# Redesigning a nanobody against a putative aminopeptidase

The target was a putative aminopeptidase protein from Gammaproteobacteria.

Target sequence: MEEKTIVPDNYPELRLVCWHRDPKKPITEEQAFGIYERNWRYIDTEKLSGSEKALINRLTKQYGSGVING

Starting nanobody, numbered sequentially along the chain: QVQLQESGGGLVQAGGSLRLSCAVSGSLSSFGAVGWYRQAPGKQREFVASIRRDGGTLYRDSVKGRFTISRDNAKNTVYLQMNSLKPEDTAVYYCNAIRYEDDDYDNYEEYWGQGTQVTVSS

Backbone model:
């Protein structure tokens, strides 16, 4: 079974909070949500691109019940 | 017990250079990644640069091209060479190290140093 994946290097803020892992290796959507949530205090929400905002909104609805808690 | 000791901070004029060192107790190669954060007064601590055990590096955009991270496993030390320093680089710089349980990137131990002050005068 193939899971939908996210390449952190394609998303500027995710890339920075993934500094300790290879940003070119795909991660699952659930992992990406967990990384955003765990590192929310480091995310510069005013710098988010439209595509990264859309990703975060989608992940939050799917894994966070519409709420992100850092 | 893991200890990280930063050094190399100080006062420098804008345009100058400093090299920060982070000495790691034990073996540097046991850490999956080592990086630098910084915190200016009244601001959030922010990521600056990192180097992974596989040699991969990452930089915050505002320092890319000016800062270079490197490591010397024989000396168990990670370096941050900071060139073309600007007053906005003024901050306490913290070394941060990550040790994984096997290859579990979601289960890791995180260690911080005490910080070293960098002050860039205009």
């Amino acid at each position: 079974m193939e899971e939908k994946t996210i390449v952190p290097d394609n998303y500027p803020e995710l890339r920075l909070v993934c500094w300790h892992r290879d940003p070119k290796k795909p991660i699952t959507e659930e992992q990406a949500f967990g990384i955003y949530e765990r590192n929310w205090r480091y995310i510069d929400t005013e710098k988010l691109s439209g595509s990264e905002k859309a990703l975060i909104n989608r992940l939050t609805k799917q894994y966070g019940s519409g709420v992100i808690n850092g | 017990q893991v200890q990280l000791q930063e050094s190399g901070g100080g006062l420098v004029q804008a345009g100058g250079s400093l090299r920060l060192s982070c000495a790691v107790s034990g073996s540097l190669s046991s850490f999956g990644a080592v990086g630098w954060y910084r915190q200016a007064p009244g601001k959030q601590r922010e990521f600056v640069a990192s180097i992974r055990r596989d040699g991969g590096t990452l930089y915050r955009d505002s320092v890319k091209g000016r800062f270079t991270i490197s490591r010397d496993n024989a000396k168990n030390t990670v370096y941050l060479q900071m060139n073309s320093l600007k007053p906005e680089d003024t901050a306490v710089y913290y070394c941060n190290a990550i040790r994984y349980e096997d290859d579990d990137y979601d289960n890791y131990e995180e260690y911080w140093g005490q910080g070293t002050q960098v002050t860039v005068s205009s």

Nothing was measured: all structures and binding outcomes here were computed predictions.

## 1. L58W and Y108F

For L58W with Y108F, predicted binding was down from the starting baseline. Binder Leu58 in CDR2 had rested against target Arg15, Leu16 and Trp19, and Tyr108 in CDR3 against target His20. The design could not be placed reliably, so crowding by the larger tryptophan remained only a possible cause.

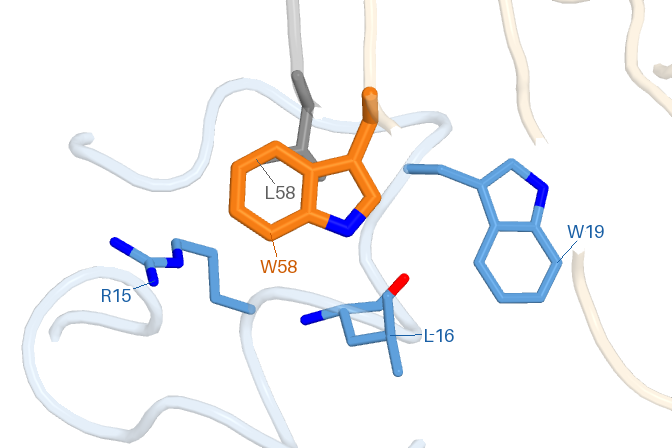
L58W beside target Arg15, Leu16 and Trp19, with the old side chain gray, the new one orange and target residues blue. Only one of the repeated predictions is pictured each time, with dashes for its possible hydrogen bonds; the text counts only contacts that most of the models share.

## 2. L58H and Y105N

Together, L58H and Y105N made the nanobody bind worse in the prediction. No dependable arrangement emerged. Histidine brought polarity to a largely hydrophobic contact, while asparagine removed the CDR3 ring that had lain against target Arg21. Either could have cost useful packing.

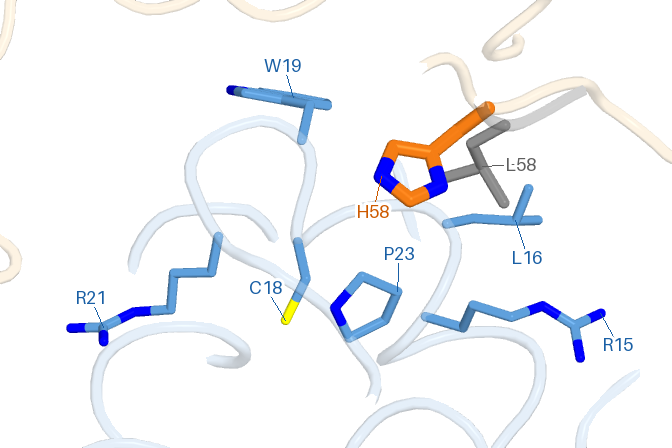
L58H among target Arg15, Leu16, Trp19 and Arg21.

## 3. A33G and I98V

The design carrying A33G and I98V was predicted to associate far more readily than the baseline. Binder Ala33 in CDR1 and Ile98 in CDR3 had both contacted target Trp19 and His20. Val98 kept those partners, whereas Gly33 only grazed Trp19.

In the framework, Arg60 left the like-charged target Lys47 and formed a salt bridge with target Glu13, and Gln44 gained a hydrogen bond to the backbone of target Ile43. Although some other Trp19 contacts vanished, the smaller side chains may have let the nanobody seat better. Both replacements entered the baseline.

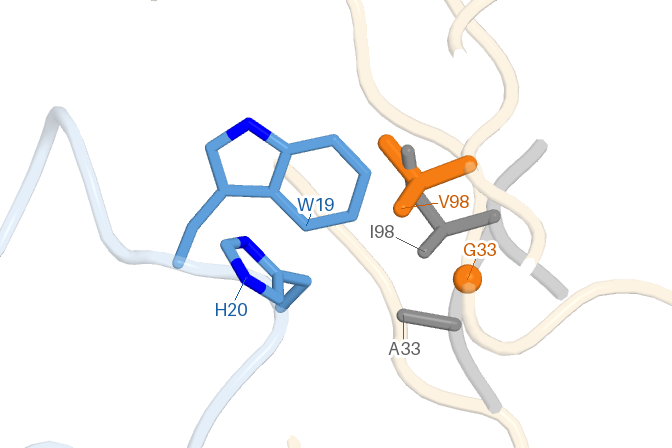
A33G and I98V beside target Trp19 and His20.

## 4. G33E and N96Y

Once G33E and N96Y were made, binding was expected to be far poorer. Binder Gly33 and Asn96 had each brushed target Trp19. The new geometry was uncertain, but a carboxylate and a bulky ring plausibly demanded too much room beside that tryptophan.

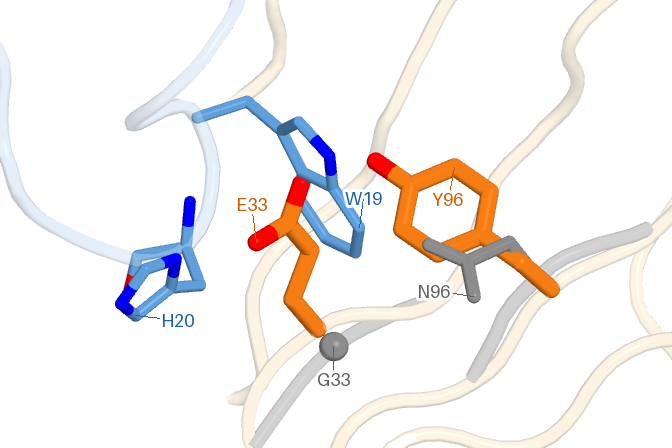
G33E and N96Y laid onto the earlier pose, near target Trp19 and His20.

## 5. V98A and Y105E

With V98A and Y105E, the modelled nanobody bound far less tightly and had no clear placement. Binder Val98 had packed against target Trp19 and His20, and binder Tyr105 against target His20 and Arg21. Alanine may have trimmed too much, and glutamate, despite its potential to pair with arginine, lacked tyrosine's flat surface.

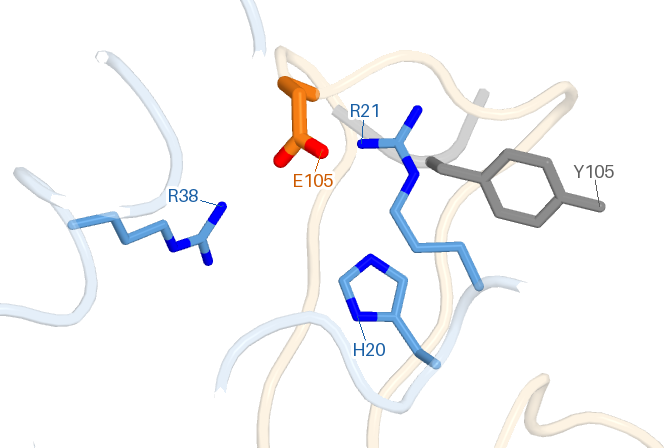
Y105E laid onto the earlier pose, near target His20, Arg21 and Arg38.

## 6. Y59E and Y108Q

The prediction for Y59E with Y108Q was that binding went down. Binder Tyr108 had packed against target His20 and Arg38, hydrogen bonding to Arg38 through both backbone and side chain. Gln108 bonded to target His20 and Arg21 instead, and CDR2 position 59 lost its faint contact. The nanobody shifted, breaking the salt bridge to target Glu13. The new bonds apparently did not repay these losses.

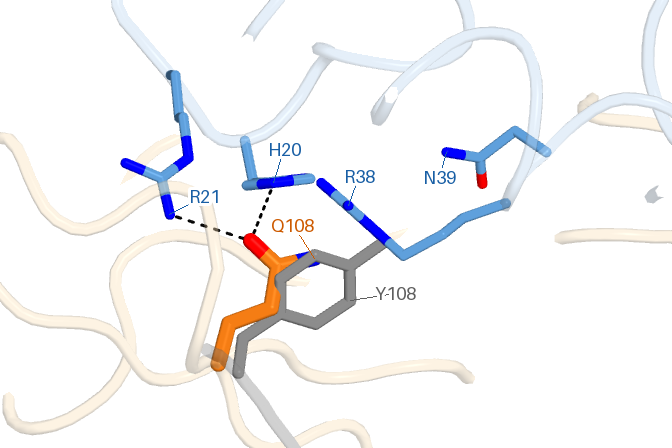
Y108Q among target His20, Arg21, Arg38 and Asn39.

## 7. G33R and G35F

G33R and G35F made computed binding far worse. Both CDR1 glycines had lain just within reach of target Trp19. No trustworthy complex resulted, but large side chains probably filled space that the tryptophan needed. Little contact need not mean spare room.

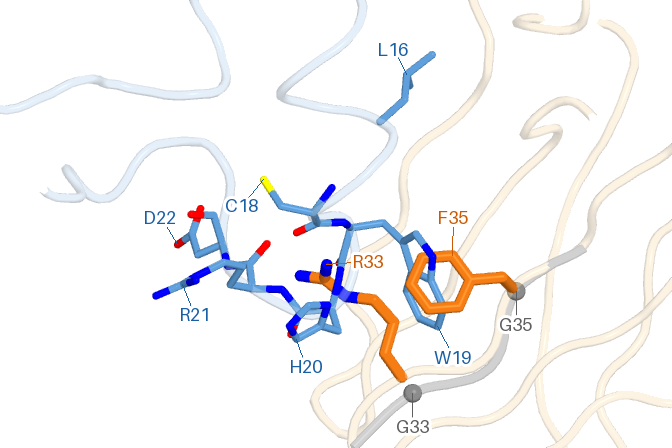
G33R and G35F laid onto the earlier pose, around target Leu16, Trp19 and His20.

## 8. Y59G and Y108R

The Y59G and Y108R design was predicted to associate far less readily. Binder Arg108 still met target His20, but traded the bonds to target Arg38 for a close, presumably repulsive, approach of positive charges. Binder Asp106 also lost its hydrogen bond to target Gln31. Gly59 only skimmed target Leu16 and may have loosened CDR2.

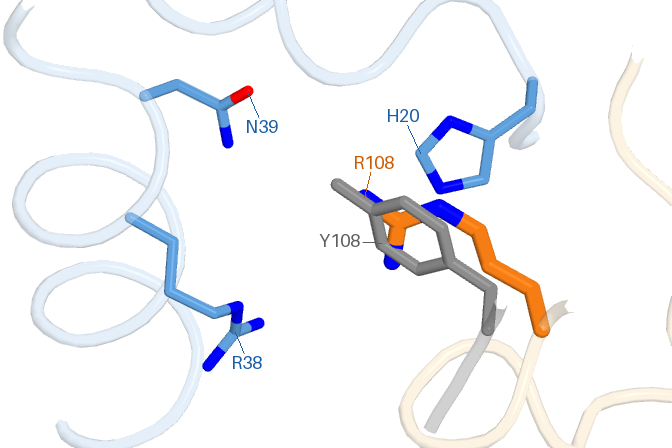
Y108R beside target His20, Arg38 and Asn39.

## 9. R52F and E110D

After R52F and E110D, much poorer binding was expected, and the nanobody's position was unresolved. Arg52 in CDR2 had stretched along target Trp19, His20, Arg21 and Asp22, a partly polar surface that might suit flexible arginine better than rigid phenylalanine. Glu110 in CDR3 had scarcely reached target Arg38.

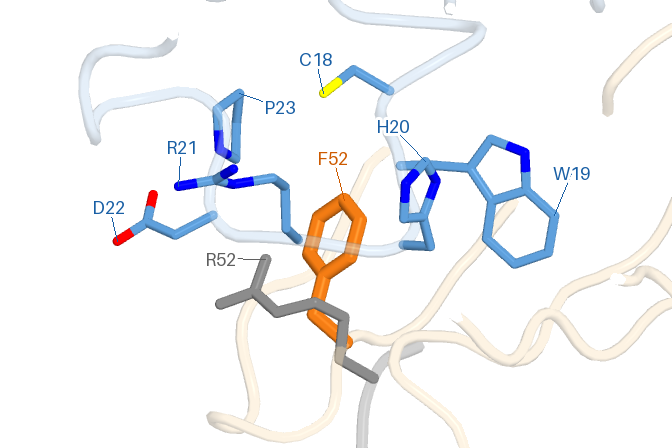
R52F alongside target Trp19, His20, Arg21 and Asp22.

## 10. L58M and Y108Q

With L58M and Y108Q, the nanobody bound less tightly in the prediction. Binder Met58 kept leucine's contacts with target Leu16 and Trp19 and added Arg15. As in design 6, binder Gln108 abandoned target Arg38, the nanobody moved, and the bridge to target Glu13 broke. The repetition pointed toward Y108Q without isolating it.

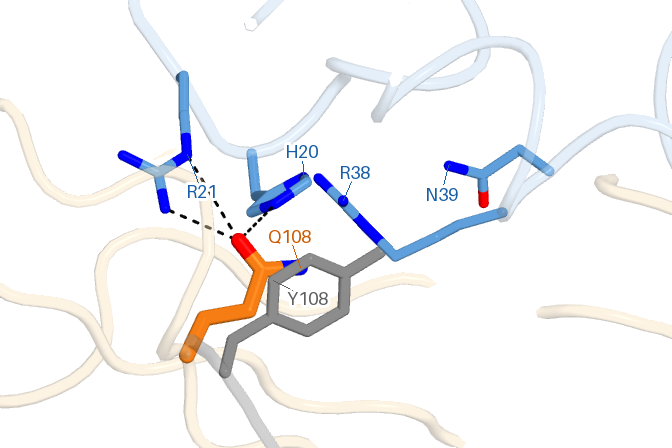
Y108Q near target His20, Arg21 and Arg38.

## 11. I51M and Y108W

For I51M with Y108W, predicted binding fell sharply. Ile51 in CDR2 had been marginal to target Trp19. Tryptophan kept binder position 108 aromatic, but was larger and lacked tyrosine's hydroxyl, which may have spoiled the fit to target Arg38. Without a reliable structure, the cause stayed open.

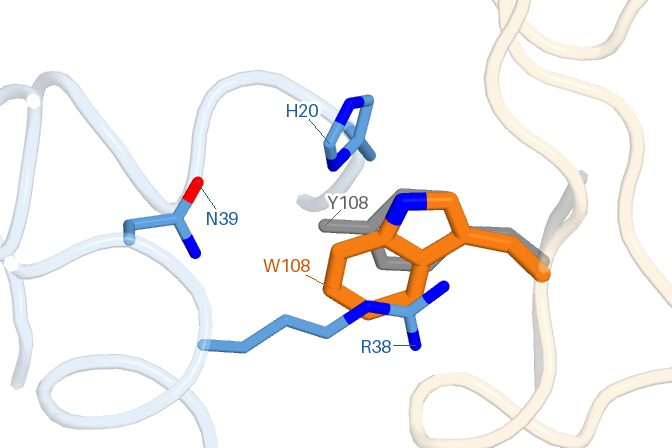
Y108W beside target His20, Arg38 and Asn39.

## 12. E109D and E110D

E109D and E110D made the modelled nanobody bind better. Both shortened a CDR3 side chain while keeping its negative charge. Binder position 109, previously without a stable contact, now brushed target Arg38, and position 110 went from a glancing touch to a salt bridge with it. The shorter acid seemingly placed its charge better.

Both replacements joined the baseline. Since E110D had also been in design 9, R52F became the likelier cause of that decline.

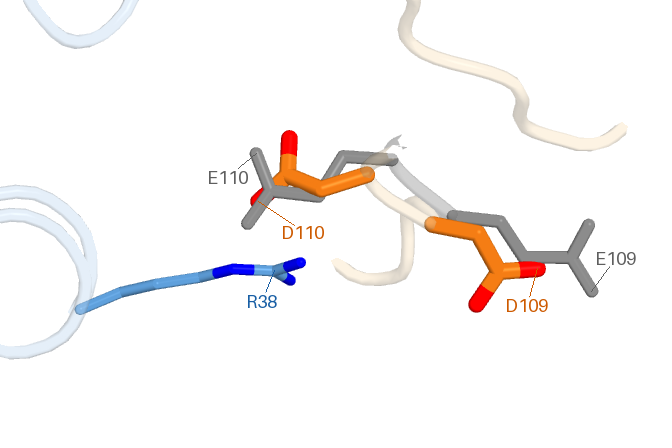
E109D and E110D beside target Arg38.

## 13. R52W and Y105H

The design with R52W and Y105H was computed to associate far less readily than the new baseline, and its orientation was uncertain. Binder Arg52 and Tyr105 had both lain against target His20 and Arg21. As in design 9, a ring displaced the positive charge near target Asp22, while the smaller histidine may have packed less fully than tyrosine.

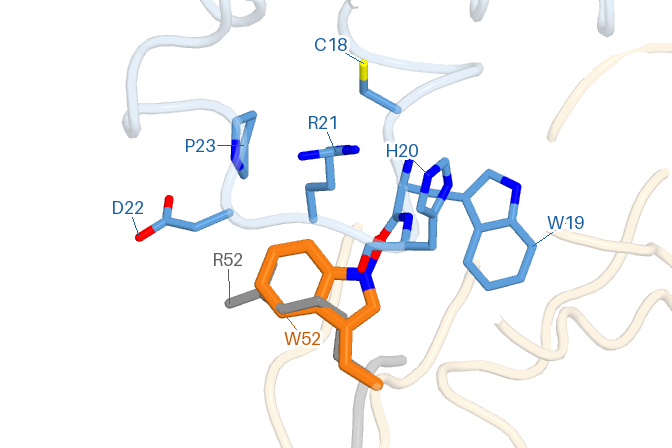
R52W alongside target Trp19, His20, Arg21 and Asp22.

## 14. V34W and Y108D

Given V34W and Y108D, binding was expected to be far poorer. No convincing complex formed. Aspartate might have attracted target Arg38, but sacrificed the ring that had packed there and against target His20. Val34 in CDR1 had hardly met target Trp19, and tryptophan's effect there could not be separated.

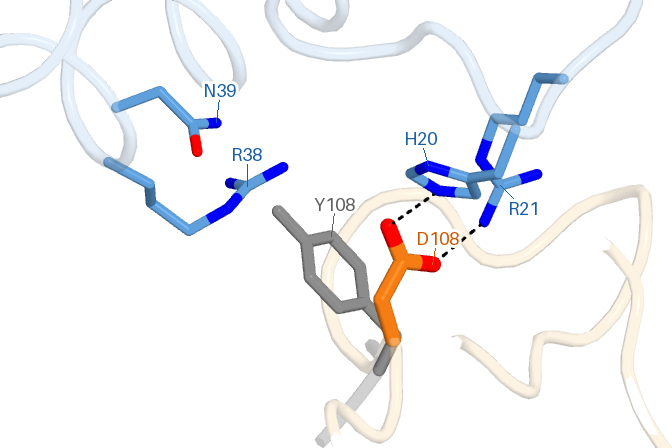
Y108D among target His20, Arg21 and Arg38.

## 15. E101L and D109E

With E101L and D109E, the nanobody was predicted to bind much less tightly. CDR3 position 101 had no lasting target contact before or after, and restoring binder Glu109 removed a light touch on target Arg38. Binder Tyr105 let go of target His20, while binder Tyr100 gained hydrogen bonds to it. These exchanges did not readily explain so large a drop.

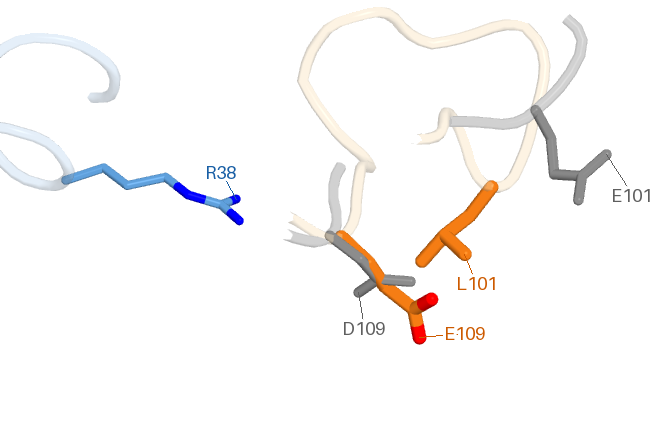
E101L and D109E with target Arg38.

## 16. L58T and Y108I

The prediction for L58T with Y108I was a steep fall in binding. Binder Thr58 retained target Trp19 but lost Arg15, and binder Ile108 retained target His20 but lost Arg38. The salt bridge to target Glu13 also disappeared. Hydrophobic bulk alone seemed unable to reproduce tyrosine's mix of packing and hydrogen bonding.

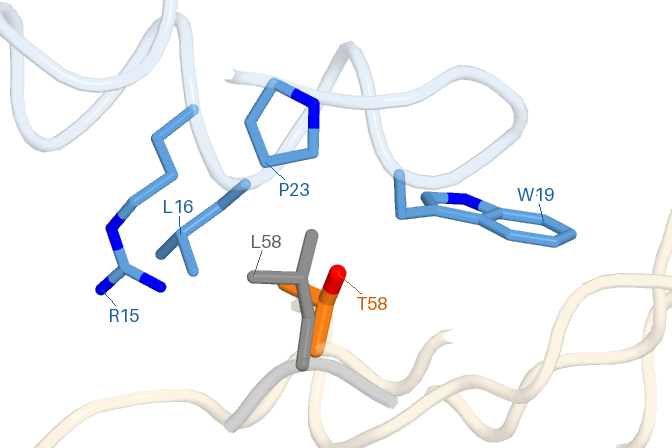
L58T near target Arg15, Leu16, Trp19 and Pro23.

## 17. V34F and G35S

V34F and G35S made computed binding better. Binder Ser35 packed against target Trp19, which glycine had only brushed, whereas binder Phe34 stayed as peripheral as valine. Framework Tyr37 lost its hydrogen bond to that tryptophan. Serine may have filled a small gap, and phenylalanine may have adjusted CDR1, but neither was tested alone. Both were carried into the baseline.

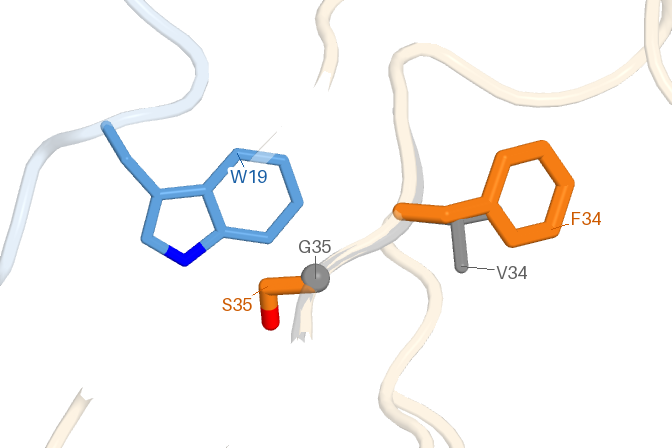
V34F and G35S beside target Trp19.

## 18. S50E and L58F

The S50E and L58F design was predicted to associate far less readily. Ser50 and Leu58 in CDR2 had both rested on target Trp19. The new contacts could not be established, but burying a charge or crowding the tryptophan with another ring could have been costly.

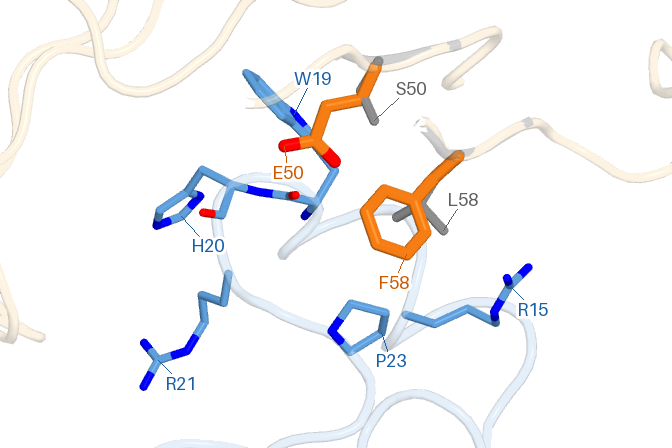
S50E and L58F laid onto the earlier pose, near target Arg15, Trp19 and His20.

## 19. S50D and Y59N

Once S50D and Y59N were made, binding was expected to be much poorer, again without a settled geometry. Binder Tyr59 had only skirted target Arg15 and Leu16. Another acid at binder position 50 suggested that negative charge was unwelcome beside target Trp19, though the partner replacements could have contributed.

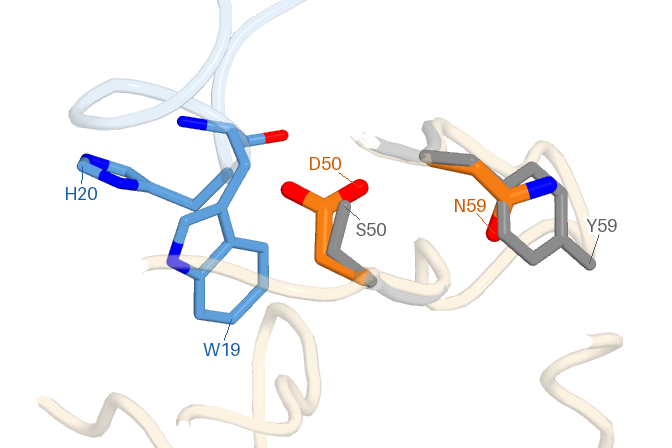
S50D and Y59N laid onto the earlier pose, near target Trp19 and His20.

## The final design and what the target wanted

Design 17 was the best overall, with far better predicted binding than the start. It carried A33G, V34F, G35S, I98V, E109D and E110D.

Final sequence: QVQLQESGGGLVQAGGSLRLSCAVSGSLSSFGGFSWYRQAPGKQREFVASIRRDGGTLYRDSVKGRFTISRDNAKNTVYLQMNSLKPEDTAVYYCNAVRYEDDDYDNYDDYWGQGTQVTVSS

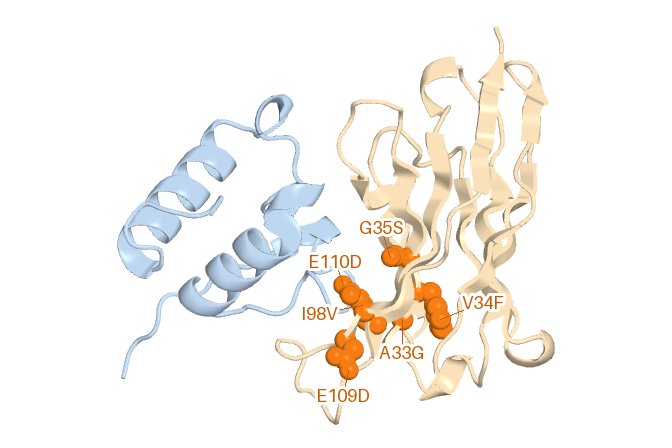
The final complex, with the target pale blue, the binder pale orange and side chains that differ from the start as orange spheres.

The predictions favored a close but uncrowded fit around target Trp19 and His20: glycine at binder position 33, small serines at 35 and 50, and moderate hydrophobic side chains in Leu58 and Val98. They also favored keeping the binder's long Arg52 and aromatic Tyr105 along target His20 and Arg21, and Tyr108, whose ring and hydroxyl engaged target Arg38. Short acids were preferred at binder positions 109 and 110, although the Asp110 salt bridge was not evident in the final complex.

Around this center, binder Arg60, Glu46 and Asp106 paired with target Glu13, Lys47 and Arg21, respectively, and framework Tyr37, Arg45 and Trp112 packed against target Tyr42. None of these was varied.

The predictions disfavored designs with large residues at binder positions 33 or 35, acids at 50, aromatics at 52, or any tested replacement of Leu58, Tyr105 or Tyr108. Because replacements always came in pairs, each single-position preference remained an inference.